Designing a minibinder against a bacterial CoA-binding domain-containing protein

The target is a bacterial CoA-binding domain-containing protein, or possibly one domain of it.

Target sequence: MQTETSSFIAILGISDNEDRYSYKAYKKLLENGYKNLIGITPKNISLPAIETVKTLAEIKKPIHTLTIYLSHDKLDDLTESIIKLSPKRIIFNPGTENEKLIKKVTSHNIEIIRGCTLVLLSTDQF

Starting binder: MNLREQFLALFNTVRRPEDVVGIVKKVLKLAREKGKTPEQREEVMDILLAILKENRHKPPLYSGVIIRALSYVLYMFFGLQVDSDL

Modelled complex:
């Protein structure tokens, strides 16, 4: 079952660099009709059709999917923020799998997917 | 046996969650062996995408192995990078 296009999707580690996975995922999400996008980055960036915030705590919308584009070693300090965000599911793109975080979120009934968001979108598995 | 059938045979060995890592490694090995030229890599990718599309309805253990394997093949063959600067 595909995620409804009205759902809020958060992109942790959004980038305005067109060569990055996170930028390509943002474009692919828009192409697939997902308009409720929130990007998280400490950088001052501006991209069409996506709200950006500096921290997970600034997100006030109920998030369906959190897709992670930060290297696994950057996630240790974000564990409590991710638990508080309480998305229905988290996508761990290749290179972002933090096993400690995965164990913790699973104990809180948050679904996890180990896979590339671009693959999921391209194959109607998102 | 053709390449599509070789990949399917690997995916069809999954029985338990602990099998997943080993199966993904075998798929990556086969993909590397058969994807030595740009044209061969494109063929490998097309085959794996077709397999996923055809099997998306299967139980999560089975379909999840395919998704995970394809995701790492994409990383390996196309050089896509996770953002590490944040």
């Amino acid at each position: 079952m595909q995620t409804e296009t009205s759902s809020f999707i958060a992109i942790l580690g959004i980038s305005d660099n067109e060569d990055r996975y996170s930028y390509k995922a943002y474009k692919k999400l828009l192409e697939n009709g997902y308009k409720n996008l929130i990007g998280i980055t400490p950088k001052n960036i501006s991209l069409p059709a996506i709200e950006t915030v500096k921290t997970l705590a600034e997100i006030k919308k109920p998030i369906h999917t959190l897709t992670i584009y930060l290297s696994h070693d950057k996630l240790d300090d974000l564990t409590e923020s991710i638990i508080k965000l309480s998305p229905k599911r988290i996508i761990f793109n290749p290179g972002t799998e933090n096993e400690k975080l995965i164990k913790k979120v699973t104990s809180h009934n948050i679904e996890i997917i180990r896979g590339c968001t671009l693959v999921l979108l391209s194959t109607d598995q998102f | 046996m053709n390449l599509r059938e070789q990949f399917l045979a690997l995916f069809n060995t999954v029985r338990r969650p602990e099998d997943v890592v080993g199966i993904v490694k075998k798929v990556l090995k086969l993909a590397r062996e058969k994807g030595k030229t740009p044209e061969q890599r494109e063929e490998v990718m097309d085959i794996l995408l077709a397999i996923l599309k055809e099997n998306r309805h299967k139980p999560p253990l089975y379909s999840g192995v395919i998704i995970r394997a394809l995701s790492y093949v994409l990383y390996m063959f196309f050089g896509l990078q996770v953002d590490s600067d944040l």

Nothing here has been measured: every structure and every effect on binding is a computed prediction.

The first variant changes binder Arg68 to Trp and Ser84 to Lys. Arg68 rests against the like-charged target Arg114, and Ser84 grazes target Lys74. Where does predicted binding stand relative to the starting design, our reference?

Result: Behind the reference. The variant has no reliable bound pose, and neither substitution can be blamed alone.

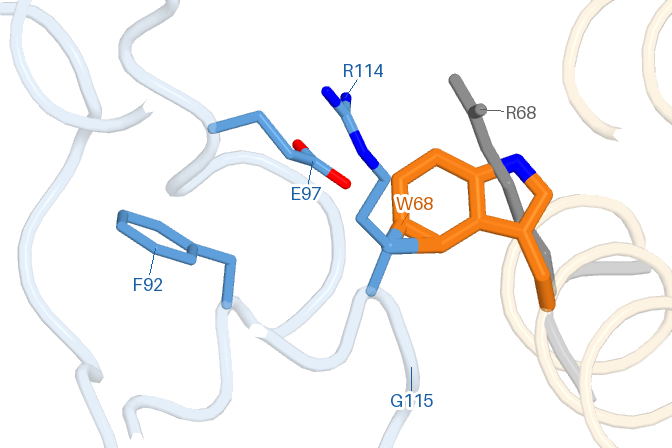
Arg68 to Trp near target Glu97 and Arg114, with the old side chain gray, the new one orange and target residues blue. Each close-up shows one of several predicted models, with close polar atoms joined by dashes; the text counts only contacts that most of the models share.

Now take binder Ser84 to Asp alone, again replacing the serine that brushes target Lys74. Is this predicted to strengthen or weaken binding?

Result: Predicted to weaken it greatly. An acid near a lysine sounds attractive, but no dependable pose emerges, so the loss goes unexplained.

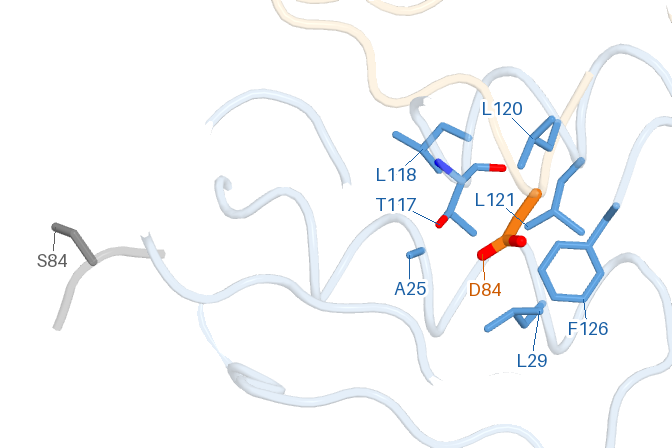
Ser84 to Asp, with the variant laid onto the earlier pose and target Ala25, Leu118 and Leu121 shown.

Binder Leu52, in helix 3, lies against target Thr123. Would Leu52 to Gly be a predicted gain or loss?

Result: A large gain, and this variant becomes the reference. The Gly52 backbone hydrogen-bonds to target Gln125, and binder Lys53 gains a salt bridge with target Asp124. Binder Tyr75 and Asp83 also reach target Cys116 and Arg20, respectively. Removing the side chain probably lets the helix settle closer.

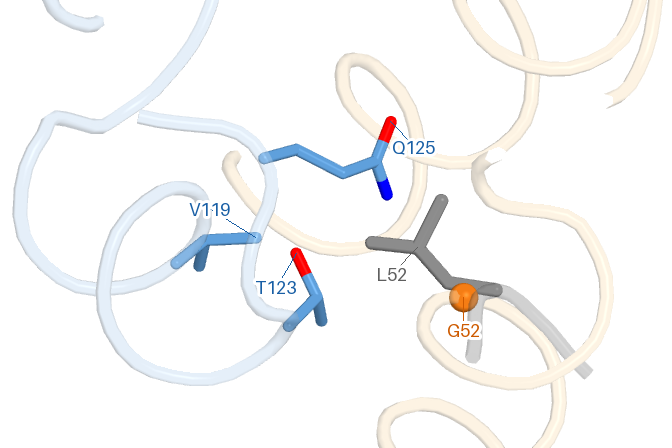
Leu52 to Gly beside target Val119, Thr123 and Gln125.

Binder loop residue Leu80 just brushes target Tyr21. True or false: Leu80 to Asp is predicted to outperform the reference.

Result: False, it is predicted to underperform. Asp80 still only grazes Tyr21. In this pose, the charge may lose some solvation without gaining a partner.

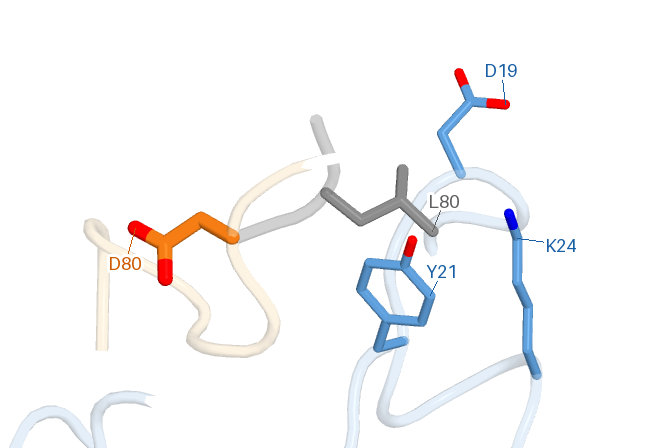
Leu80 to Asp near target Asp19, Tyr21 and Lys24.

Consider binder Lys53 to Tyr with Ile67 to Leu. Lys53 touches target Thr123 and pairs with Asp124; Ile67 meets target Val119, Leu120 and Gln125. Where does this variant stand in predicted binding?

Result: Behind the reference. Tyr53 keeps both neighbors without the salt bridge, Leu67 trades target Gln125 for Gly115, and binder Gly52 loses its hydrogen bond. The lost polar links may matter, though the substitutions' effects cannot be separated.

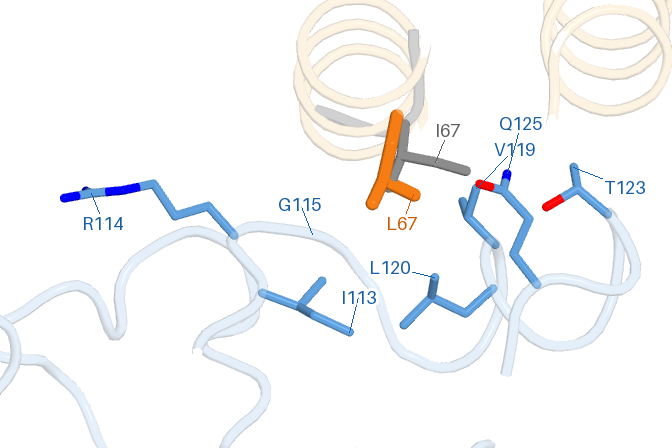
Ile67 to Leu among target Gly115, Val119, Leu120 and Gln125.

Binder Ser63, in helix 4, lightly touches target Gln125. Should we expect Ser63 to Glu to strengthen or weaken binding?

Result: Predicted to weaken it greatly. Glu63 makes fuller contact with Gln125, so the contacts do not explain the drop.

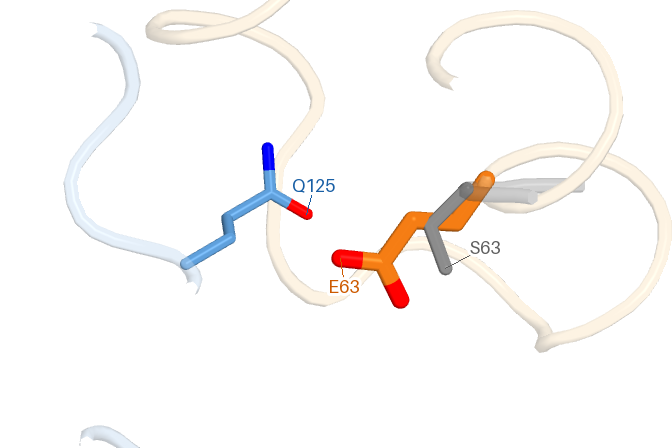
Ser63 to Glu beside target Gln125.

Farther along helix 4, binder Tyr75 nestles against target Tyr21, Pro94 and Cys116. Would Tyr75 to Arg be a gain or a loss?

Result: A predicted loss. Arg75 retains only Pro94, and binder Asp83 leaves target Arg20. A broad ring probably covers this largely nonpolar patch better than a flexible, charged chain.

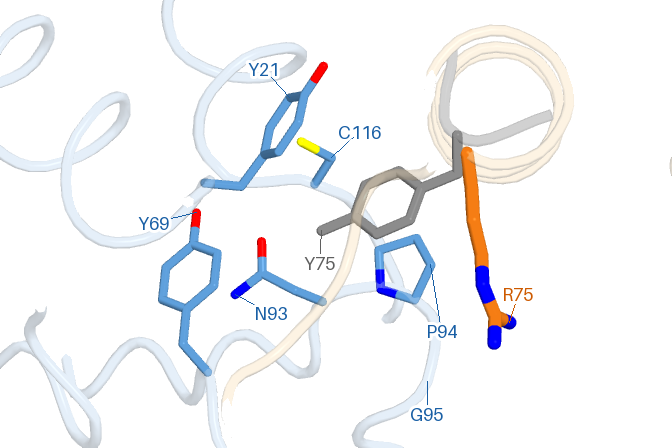
Tyr75 to Arg near target Tyr21, Pro94 and Cys116.

Now pair binder Leu80 to Asp with Asp85 to Met. The old residues skim target Tyr21 and Lys43, respectively. True or false: the pair would beat the reference in predicted binding.

Result: False, it falls far behind. The pose shifts, with Met85 lying against target Tyr21 and bonding backbone to backbone, while Asp80 has no stable partner. Binder Glu42 pairs with target Lys24, but binder Gly52 and Lys53 lose their polar links, probably a poor exchange.

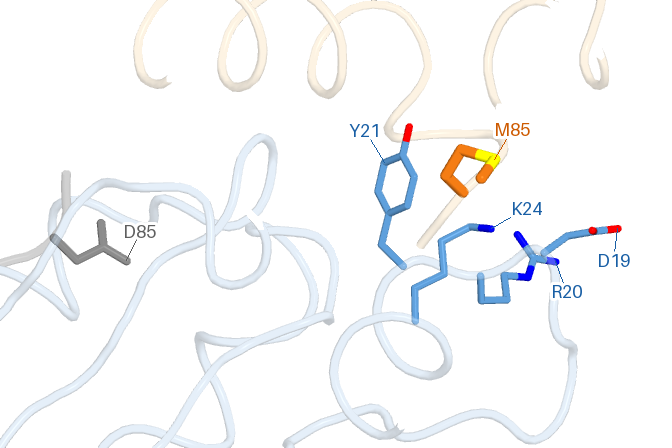
Asp85 to Met near target Arg20, Tyr21 and Lys24, with the old binder laid onto the new pose.

Binder Ser71, in helix 4, sits against target Gly115 and Cys116, hydrogen-bonding to the latter's backbone. Where does the prediction place Ser71 to Leu?

Result: Far behind the reference, with no trustworthy pose. Leucine's side chain cannot make that bond and is probably too bulky for the space.

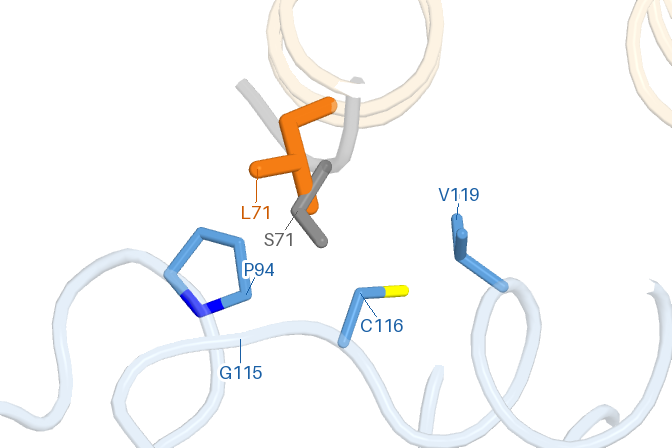
Ser71 to Leu among target Pro94, Gly115 and Cys116.

Return to binder Arg68, in helix 4 against target Arg114. Is Arg68 to Tyr predicted to strengthen or weaken binding?

Result: Neither; predicted binding stays about the same, and Arg68 is kept. Tyr68 touches Arg114 without the like charge, and binder Tyr72 gains a hydrogen bond to the target Gly95 backbone. The repulsion may have cost little.

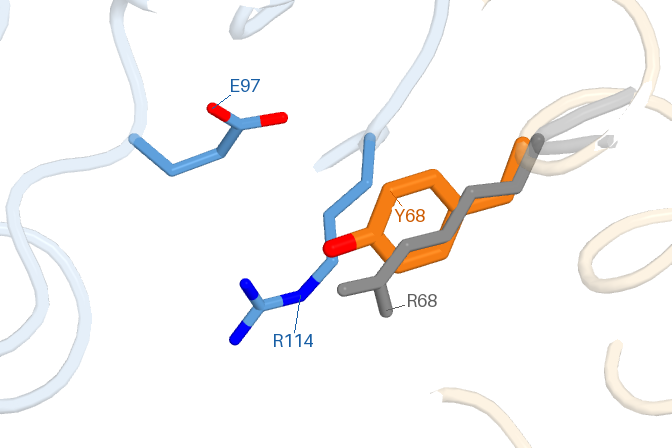
Arg68 to Tyr beside target Glu97 and Arg114.

Binder Phe78, late in helix 4, has no lasting target contact. Would Phe78 to Asn be a gain or a loss?

Result: A predicted gain, making this the reference. Asn78 only grazes target Tyr21, and binder Val82 loses touch with target Thr96, so the contacts offer no clear reason.

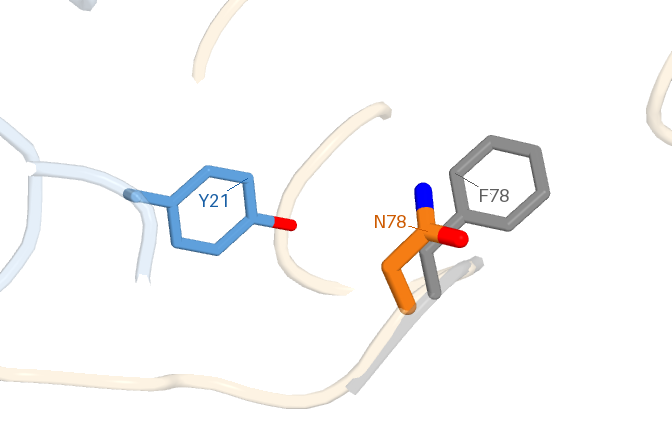
Phe78 to Asn near target Tyr21.

Binder Pro60, early in helix 4, also lacks a regular partner. True or false: Pro60 to Lys is expected to outperform the reference.

Result: False, the two are predicted to tie, and Pro60 stays. Lys60 forms a salt bridge with target Glu111, but competition from water may cancel its benefit.

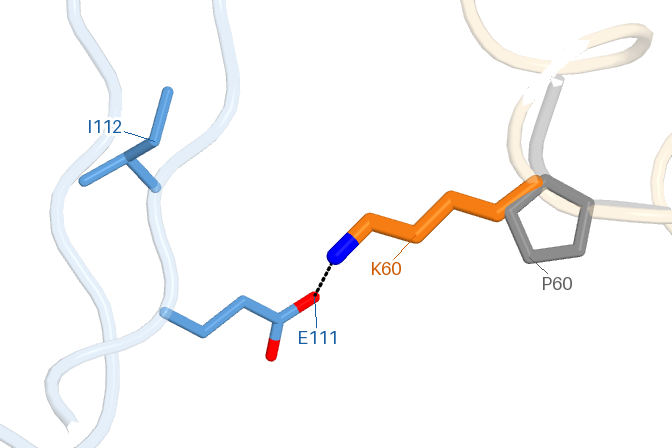
Pro60 to Lys near target Glu111 and Ile112.

Binder loop residue Lys58 makes no consistent target contact. Where does Lys58 to Ala stand in predicted binding?

Result: Level with the reference, which is retained. Ala58 finds no partner either, suggesting that this side chain matters little.

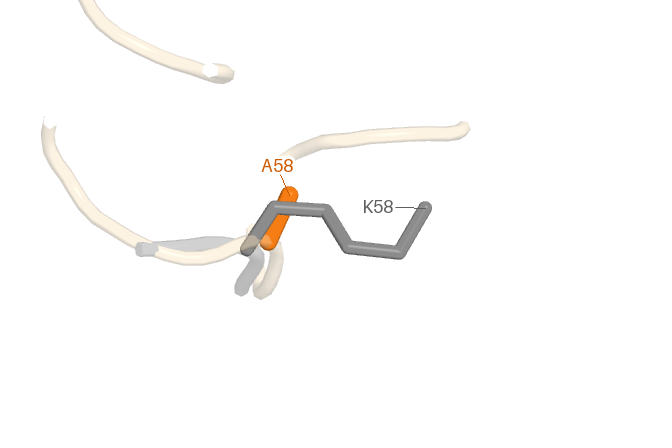
Lys58 to Ala, with no target residue close enough to draw.

Binder Tyr72 touches target Pro94 and hydrogen-bonds to Glu97, while binder Tyr75 covers target Tyr21, Pro94 and Cys116. Is Tyr72 to Ala with Tyr75 to Ser predicted to strengthen or weaken binding?

Result: Predicted to weaken it greatly. Ala72 holds no contact, and Ser75 keeps only Pro94. Small side chains probably leave this patch poorly covered, though each one's share of the loss is unknown.

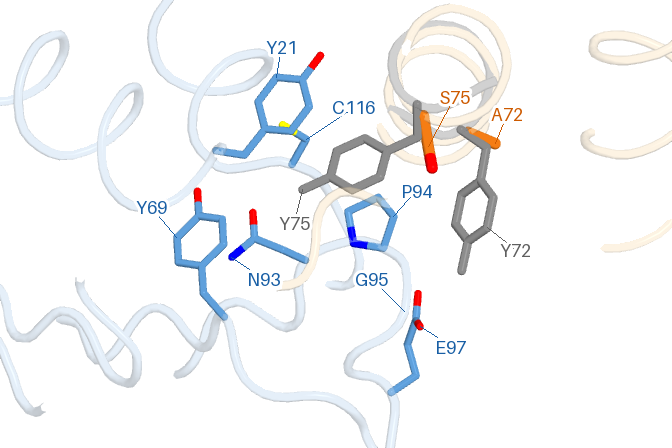
Tyr72 to Ala and Tyr75 to Ser around target Tyr21, Pro94, Glu97 and Cys116.

Binder loop residue Asp83 forms a salt bridge with target Arg20 and hydrogen bonds with target Ser22 and the Tyr69 backbone. Would Asp83 to Gln be a predicted gain or loss?

Result: Neither one, so Asp83 remains. Gln83 makes just a backbone hydrogen bond to Arg20. The old network may contribute less than its appearance suggests.

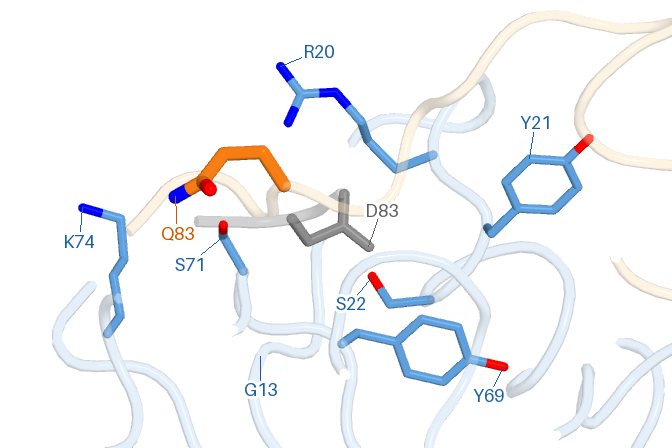
Asp83 to Gln near target Arg20, Ser22 and Tyr69.

The binder's terminal Leu86 leans on target Thr41, Pro42 and Leu70. True or false: Leu86 to Ile would improve predicted binding.

Result: False, the two tie, and Leu86 stays. Ile86 has no persistent contact, so the tail's tip probably contributes little.

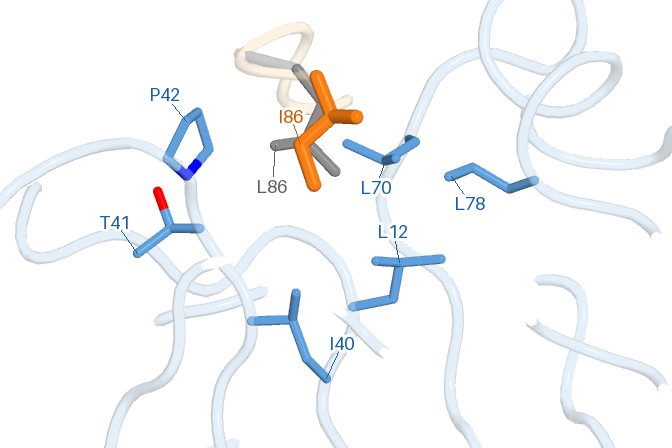
Leu86 to Ile near target Thr41, Pro42 and Leu70.

Take binder Leu80 to Asp with Asp85 to Met on the current reference. Here Leu80 touches target Pro94, and Asp85 forms a salt bridge with target Lys43. Where does predicted binding stand?

Result: Ahead of the reference, and both substitutions are carried forward. The pose shifts: Asp80 hydrogen-bonds to target Tyr21, Met85 covers target Pro94 and Gly95, and binder Arg68 gains a salt bridge with target Glu97. Only Asn78 distinguishes this variant from the earlier one carrying the pair, so it may allow the loop a more favorable arrangement.

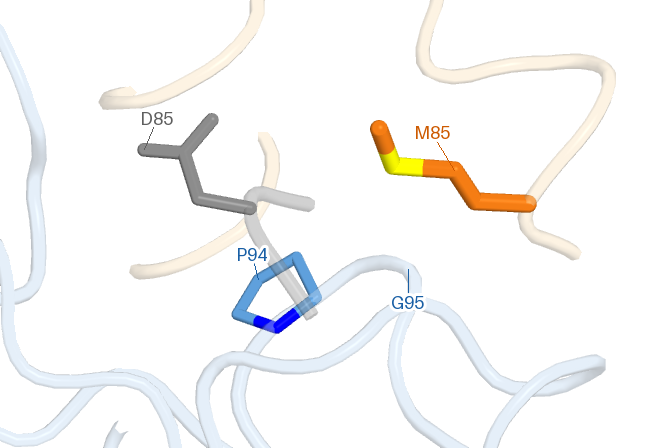
Asp85 to Met beside target Pro94 and Gly95, with the old binder laid onto the new pose.

In the binder loop after helix 3, Arg56 touches target Asp124 and Gln125, and His57 touches target Met1. Is Arg56 to Tyr with His57 to Trp predicted to strengthen or weaken binding?

Result: Predicted to weaken it greatly. Tyr56 keeps only Gln125, and Trp57 has no settled partner. Losing a positive charge beside Asp124 may contribute, but neither substitution is tested alone.

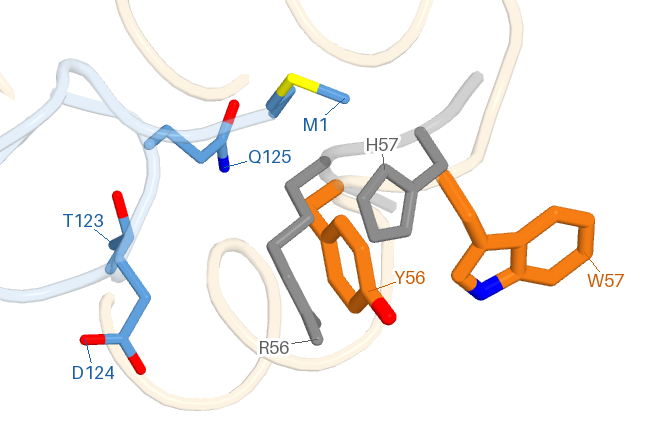
Arg56 to Tyr and His57 to Trp near target Met1, Asp124 and Gln125.

The best design carries Leu52 to Gly, Phe78 to Asn, Leu80 to Asp and Asp85 to Met. It is predicted to bind far better than the start, with a confidently modelled interface.

Final binder: MNLREQFLALFNTVRRPEDVVGIVKKVLKLAREKGKTPEQREEVMDILLAIGKENRHKPPLYSGVIIRALSYVLYMFNGDQVDSML

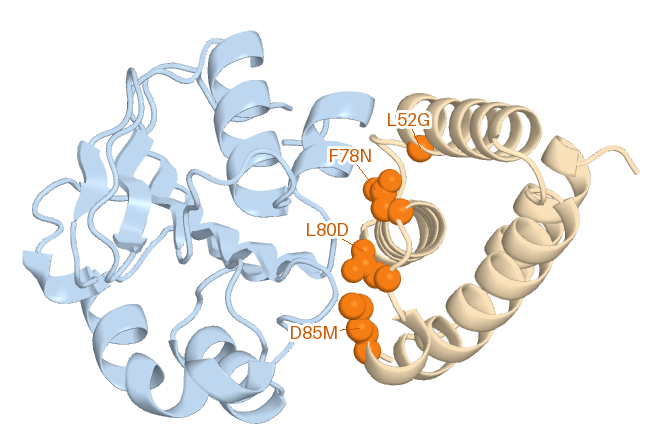
The final complex, with the target pale blue, the binder pale orange and side chains that differ from the start as orange spheres.

What does this target want? The predictions favor an interface built on binder helix 4: a small hydrogen-bonding Ser71 against the target Cys116 backbone, and aromatic Tyr72 and Tyr75 around target Pro94. Nonpolar binder Ile67 and Leu70 meet target Leu120 and Val119. Nearby, they favor glycine at binder position 52, with its backbone reaching target Gln125, and probably positive side chains at 53 and 56 beside target Asp124.

They also favor polar binder Asn78 and Asp80, both hydrogen-bonding to target Tyr21, with nonpolar Met85 over target Pro94 and Gly95. Treat these as a set, since the loop pair helps with Asn78 and hurts with Phe78. In the binder, the predictions argue against leucine at 52 or 71, glutamate at 63, aspartate at 84 and stripping away the tyrosine rings, and they do not reward every added salt bridge.